# Side-chain replacements in a minibinder against MOG1

The target is the nuclear import protein MOG1 from Ogataea: MNFEETQLYGGAITTQIPAGLIDASTLRQIPDTQEVFVAGPDTQLGPEDAIIFDLLESVGVADDAAAEYHFQELAKLNGAENAKILEAAKIQCPNFAQDPAYVLVGSQEAKKWGRDQTELVVLLGLIRLQKVQTDLLITYNLPGSDFGPRIPAAKQVIQHALESLRVQDWSLFG

The starting design is a minibinder of 63 residues: MRFRLKDSLAEQIYRSRRRFLLDPAEYDGLSDEELFELLEERTGVSASVFEFLFPQVRFREAR

In silico complex, binder last:
Amino acid sequence: MNFEETQLYGGAITTQIPAGLIDASTLRQIPDTQEVFVAGPDTQLGPEDAIIFDLLESVGVADDAAAEYHFQELAKLNGAENAKILEAAKIQCPNFAQDPAYVLVGSQEAKKWGRDQTELVVLLGLIRLQKVQTDLLITYNLPGSDFGPRIPAAKQVIQHALESLRVQDWSLFG
Amino acid sequence: MRFRLKDSLAEQIYRSRRRFLLDPAEYDGLSDEELFELLEERTGVSASVFEFLFPQVRFREAR
Repeated sequence: MNFEETQLYGGAITTQIPAGLIDASTLRQIPDTQEVFVAGPDTQLGPEDAIIFDLLESVGVADDAAAEYHFQELAKLNGAENAKILEAAKIQCPNFAQDPAYVLVGSQEAKKWGRDQTELVVLLGLIRLQKVQTDLLITYNLPGSDFGPRIPAAKQVIQHALESLRVQDWSLFG
Repeated sequence: MRFRLKDSLAEQIYRSRRRFLLDPAEYDGLSDEELFELLEERTGVSASVFEFLFPQVRFREAR
């Protein structure tokens, strides 16, 4: 997997994600609190994979319950059925020693443009930036099938993005 | 979502996102699905990649 340095939020946050992704803001306007990257023709990811960054006000739950909270909220947004957490772990982010961070892998049956429910694996990376009361959430949408080899690769992406994350300009949080 | 970016950084982000691959006249009046099909034609990004993005990403927010 070939990772590249990526500027988020005007460069106020940087991370590393796989090469060959397309910034969705070049396709259509997206909210200023999100960054969205979709699979392009040159990526090593699946052709329908996408990575979403969210800056959210920290939810009022215990740190070790926050990733599950976000997963369930995402399932509600997707109109999903049979949402299940497959695994969750606390991780250490080297650039944020004081901030709790987690990886969660879950599955849900989500609608495809108002059609049949289809299986979606969702991976979440979460870091709770205590200094600014912000949940930074990374969502990896892993649709389709043949998840056995694809889940470990997506976990590597999420974990690398969290481990390489840096806040270059804290005034972003204002 | 109740988070607000600092005004100067929000303006910088907004300016970086004002350029789309299409002219406004090309996408005016298209549904989201029609737009993404047109973008697939132009870029090779699968229109179906957006199936799970819609509820997770507000591609246009009212203020």

The target surface of interest includes a helix and loop running from A24 to T33, strands bearing V36, I52 and L55, a loop around W113, and the region around L172. The starting design has no convincing placement on the target. All structures and outcomes here are model predictions, not experimental results.

Replacements are always in the binder, and the parent sequence is the best design so far.

## Trial 1

F to Y at position 52 and F to H at position 59 appear to leave predicted binding about the same. Both make an aromatic ring more polar, in helix 3 and the following loop respectively. The binder still lacks a reliable placement, and the parent sequence stays.

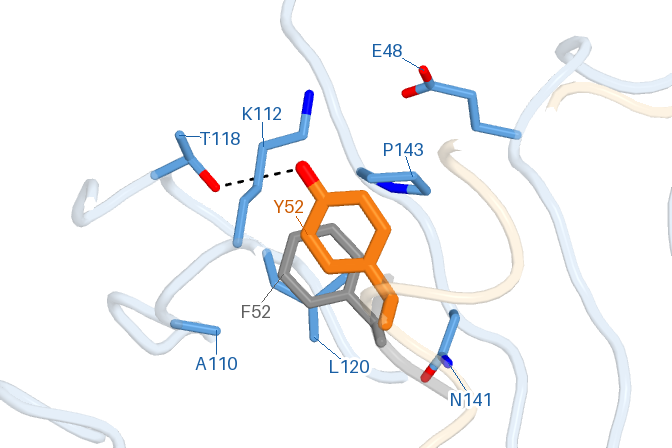
F to Y at position 52 near target K112, L120 and P143, with the old side chain gray, the new one orange and target residues blue. In every panel, a dashed line is a polar contact in that particular model; only those that persist from model to model count as bonds in the text.

## Trial 2

Following R to E at position 17 and F to M at position 20, the target is predicted to be bound about as well as before. Neither the charge reversal in helix 1 nor the flexible loop side chain settles the binder into place, so neither is kept.

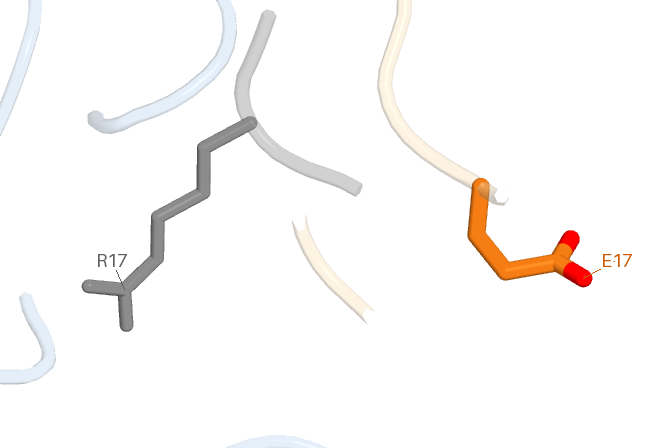
R to E at position 17, with the old binder laid onto the new pose and no target residue close enough to draw.

## Trial 3

F to Y at position 3 and L to F at position 53 are probably a neutral change. The N-terminal loop gains a hydroxyl and helix 3 a ring, but placement remains too uncertain to read contacts. The starting design remains the parent sequence.

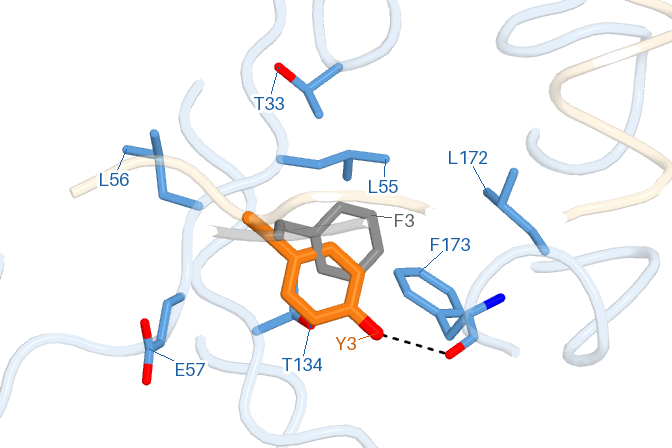
F to Y at position 3, near target L55, T134 and F173.

## Trial 4

With F to I at position 3, K to S at 6, R to G at 58 and E to P at 61, predicted binding improves greatly. The binder now has a defined pose. Its I3 makes a backbone hydrogen bond with target L55 and rests against target L55, L56, E57, T134 and F173, as a strand-favoring residue might at a sheet edge. Binder S6 hydrogen-bonds to the backbone of target S171 and L172.

At the other end, the backbone of binder G58 bonds to target Q34, while binder P61 only grazes target R28. No single loop replacement can take the credit, and all are carried forward.

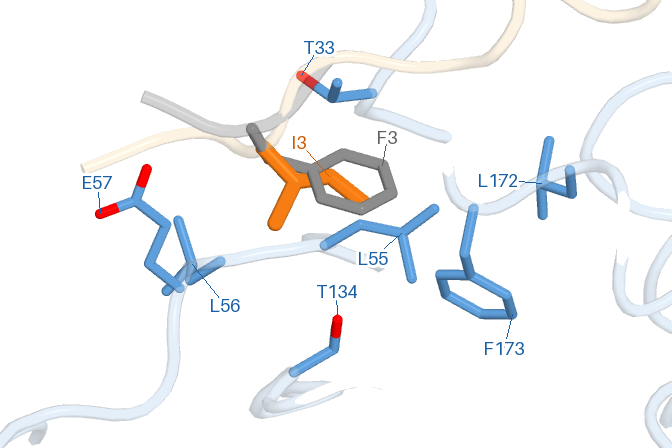
F to I at position 3, beside target L55, L56, E57 and F173.

## Trial 5

Assuming the binder acquires V to M at position 49 and F to L at position 59, the complex is expected to be less stable. In helix 3, methionine meets target V38 and E48 just as valine did. Leucine, however, loses the ring's packing against target R28 and I30, the likelier cost. The parent sequence stays.

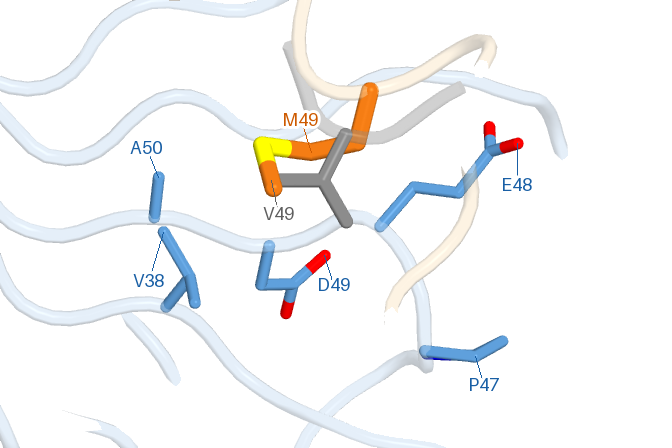
V to M at position 49, near target V38 and E48.

## Trial 6

As a result of D to Q at position 32 and G to H at position 58, predicted affinity roughly holds. Helix 2 gives up a salt bridge to target R28, and histidine only brushes target Q29, P31 and Q34, without glycine's backbone bond. Those links may be dispensable, or offset by new contacts elsewhere. Neither replacement is kept.

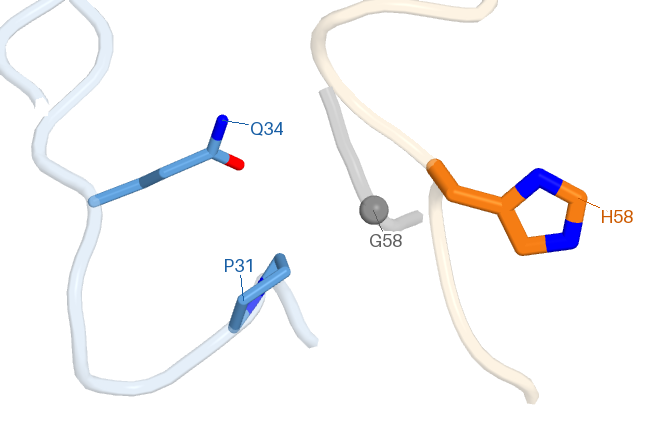
G to H at position 58, near target P31 and Q34.

## Trial 7

T to S at position 43 and V to W at position 45 appear to impair predicted binding severely. The binder loses its defined pose. Threonine in helix 2 only skimmed target L27 and P41, whereas the loop valine sat against target I22 and V38. Tryptophan may be too large there, though serine could contribute. Both are dropped.

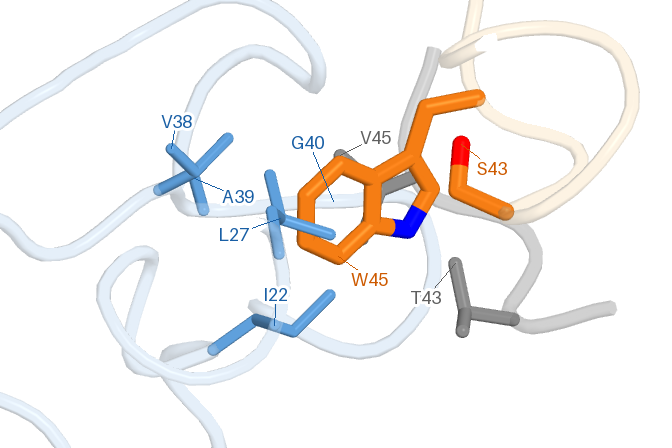
V to W at position 45 and T to S at position 43, near target I22, L27 and V38.

## Trial 8

Following R to K at position 19 and Y to E at position 27, the target is predicted to be bound better. Lysine grazes target T26 as arginine did, and glutamate just reaches target L27, where tyrosine had no lasting contact. Such faint loop contacts do not explain the gain. This becomes the parent sequence.

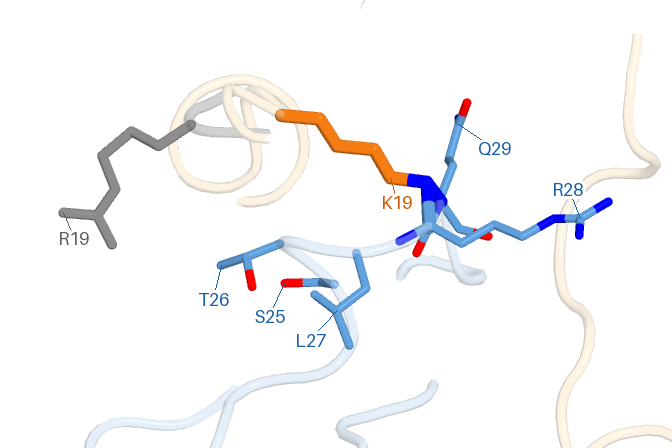
R to K at position 19, near target T26, L27 and R28.

## Trial 9

P to A at position 55 and V to L at position 57 probably make a much worse binder. Proline in helix 3 lay against target N78, while alanine scarcely reaches target L77. In the adjoining loop, leucine keeps target V36 and I52 but trades I30 for Q34. Either could loosen this largely hydrophobic junction, and the parent sequence stays.

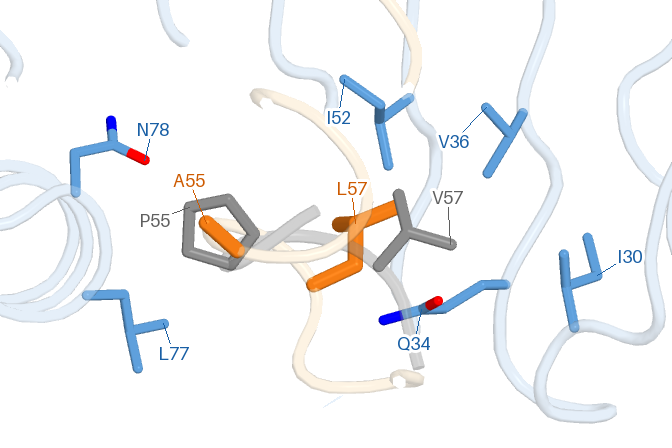
V to L at position 57 and P to A at position 55, near target I30, V36, I52 and N78.

## Trial 10

For the variant with S to R at position 16 and F to E at position 59, predicted binding deteriorates sharply. Arginine in helix 1 adds only glancing contact with target G10 and E35. Glutamate loses the ring's hold on target R28 and I30 and forms no salt bridge instead. With trial 5, this suggests that the ring matters. Both are discarded.

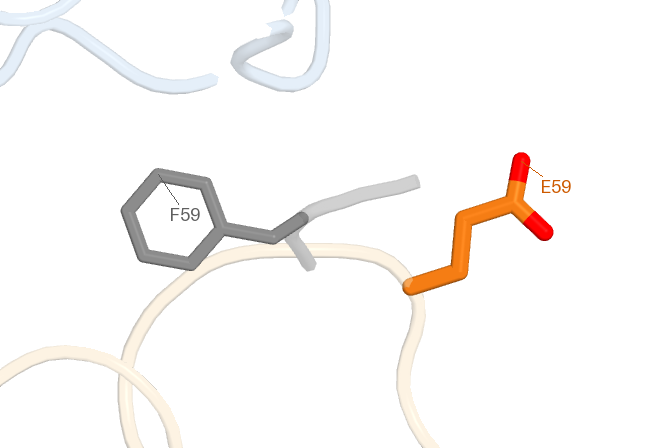
F to E at position 59, with the old binder laid onto the new pose and no target residue near enough to show.

## Trial 11

If the binder acquires Q to L at position 12 and I to T at position 13, the modeled complex is much less stable. In helix 1, leucine cannot make glutamine's hydrogen bond to the backbone of target G10. Threonine, smaller and more polar, loses isoleucine's close packing against target Y9 and D32. Binder R17 also lets go of target I30 and P31, so the helix may have shifted. The parent sequence stays.

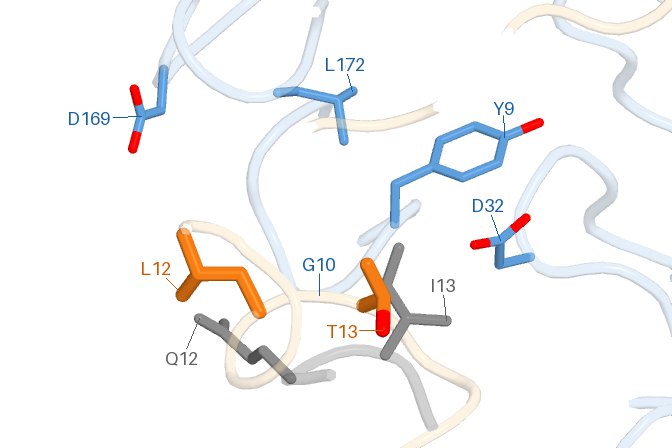
I to T at position 13 and Q to L at position 12, near target Y9, G10 and D32.

## Trial 12

As a result of R to N at position 4 and Q to M at position 12, predicted affinity decreases. Position 4, in the N-terminal loop, hardly meets target F173 either way. Methionine rests on target G10 without glutamine's hydrogen bond, a possible but unproven cause. Neither is kept.

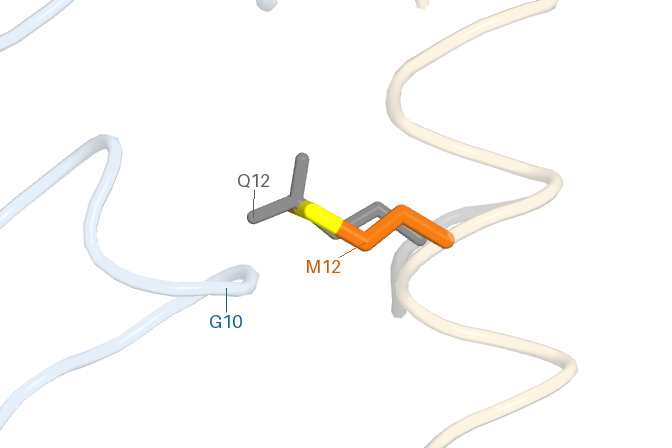
Q to M at position 12, beside target G10.

## Trial 13

L to I at position 21 and F to L at position 52 appear to enhance predicted binding. The loop isoleucine keeps contact with target L27 and adds a backbone hydrogen bond with target T26. In helix 3, leucine retains only target P143, giving up the ring's contacts with target A110, K112, T118 and L120. The new bond may outweigh that loss, or the ring may have fitted poorly. Both are carried forward.

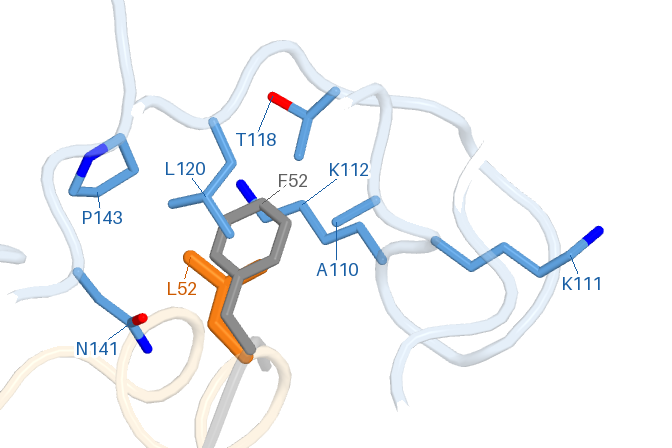
F to L at position 52, near target K112, L120 and P143.

## Trial 14

Following F to Q at position 20 and V to L at position 57, the target is predicted to be bound far less well. Glutamine keeps the loop against target T26 and R28 but loses Q29. Leucine retains only V36 of valine's target partners I30, V36 and I52, again suggesting a poor fit. The parent sequence stays.

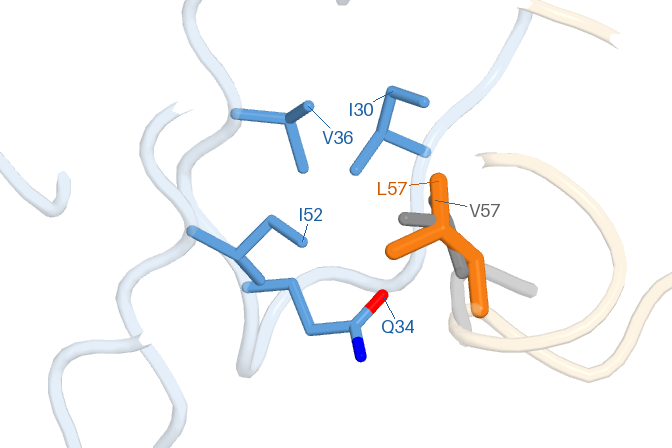
V to L at position 57, near target I30, V36 and I52.

## Trial 15

Y to R at position 14 and V to L at position 57 probably weaken binding greatly. Tyrosine in helix 1 had no stable contact, and arginine only grazes target D32. Leucine again loses target I30. It has now accompanied large losses with different partners, which implicates it without isolating it. Both are dropped.

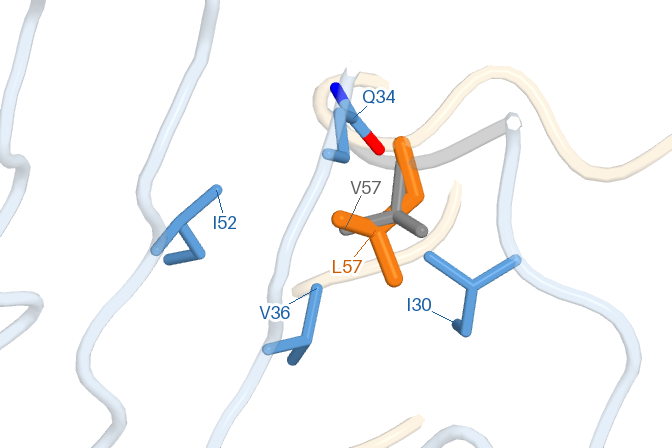
V to L at position 57, with target I30, Q34, V36 and I52.

## Trial 16

For the variant with I to K at position 3 and L to F at position 35, predicted binding improves. Lysine keeps isoleucine's backbone bond and packing, and adds a salt bridge to target E57 and hydrogen bonds to target T134 and the V132 backbone. Its hydrocarbon stem and charged tip seem suited to this mixed surface.

In helix 2, phenylalanine lies against target R28 as leucine did, and may also contribute. Binder Q12 loses its bond to target G10, so that bond seems inessential. This becomes the parent sequence.

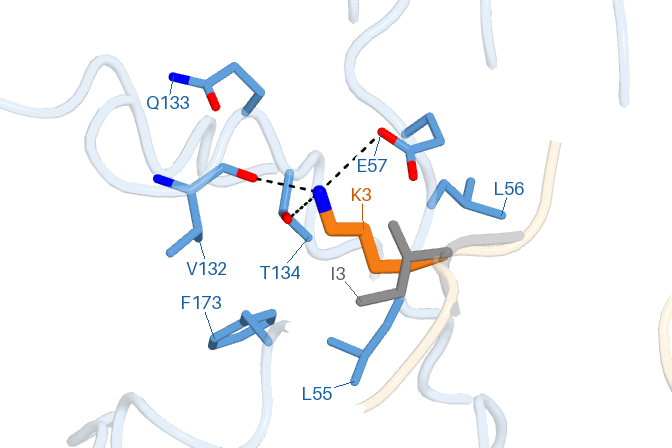
I to K at position 3, near target E57, V132 and T134.

## Trial 17

Assuming S to I at position 6, D to E at 32, F to Y at 54 and R to K at 60, the complex is expected to be far less stable. The last three preserve their contacts with target R28, W113 and Q29, respectively. Isoleucine, though, exchanges serine's hydrogen bonds to target S171 and L172 for packing, and binder M1 and R2 lose contacts. A displaced N-terminus is a plausible cause. None is kept.

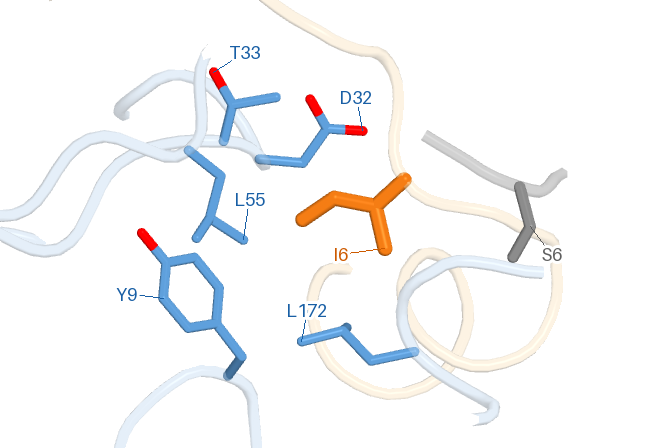
S to I at position 6, near target Y9, T33 and L172, with the old binder laid onto the new pose.

## Trial 18

As a result of K to I at position 3 and T to S at position 43, predicted affinity falls steeply. Isoleucine keeps the packing but cannot make lysine's polar links to target E57, V132 and T134. Serine now lies against target L27, yet it also featured in trial 7's loss, so it may share responsibility. The parent sequence stays.

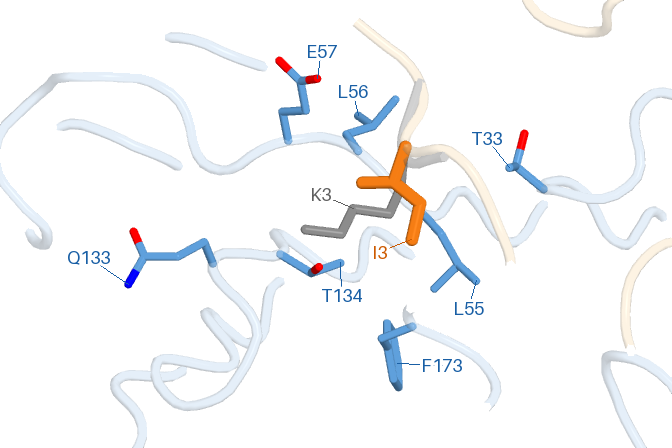
K to I at position 3, near target L55, E57 and T134.

## Trial 19

L to Q at position 5, L to F at 9, D to N at 32 and L to F at 52 appear to impair predicted binding severely. Position 5 leaves target D32, T33 and L172 for target L55, while binder K3 now pairs with the backbone of target E57. The N-terminal segment seems to have slipped register.

Binder F9 adds target F173 to its L172 contact, binder N32 reduces the salt bridge with target R28 to a hydrogen bond, and binder F52 regains broad packing around target K112. The added contacts do not rescue the variant, which is discarded.

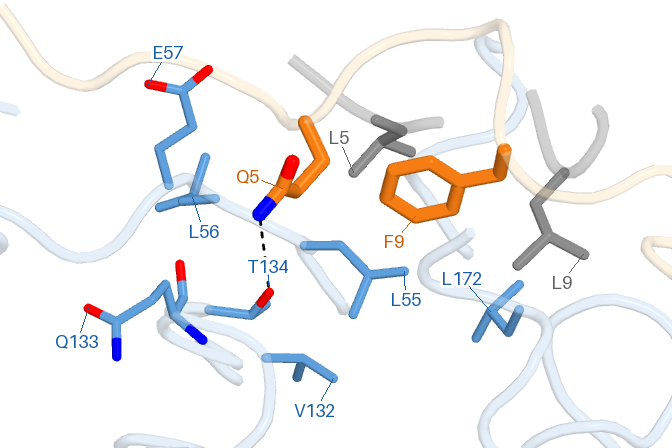
L to Q at position 5 and L to F at position 9, near target L55, T134 and L172, with the old binder laid onto the new pose.

## What the target wants

The best design comes from trial 16 and has a confident modeled interface, with predicted binding far better than at the start: MRKRLSDSLAEQIYRSRRKFILDPAEEDGLSDEEFFELLEERTGVSASVFELLFPQVGFRPAR

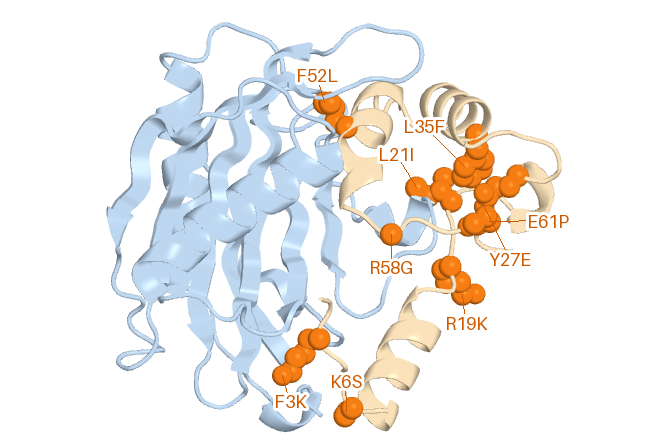
The final complex, with the target pale blue, the binder pale orange and side chains that differ from the start as orange spheres.

The predictions favor an N-terminus paired with the backbone of target L55 and E57. That means lysine at binder position 3, leucine at 5, and a small hydrogen-bonding residue at 6 facing target S171 and L172. In helix 1, binder I13 supplies hydrophobic packing on target Y9, and binder R17 a salt bridge to target E35.

They also favor isoleucine at binder position 21 against target T26 and L27, with aromatic rings at 20, 35, 36 and 59 and acids at 27 and 32 around target R28. Compact hydrophobic side chains suit the rest: binder V45 and V49 against target V38, L52 against target P143, P55 against target N78, and V57 among target I30, V36 and I52.

The predictions disfavor leucine at binder position 57, losing the ring at 59, tryptophan at 45, serine at 43, and hydrophobic replacements at 6 or 12. Every replacement came with others, so each of these preferences is an inference.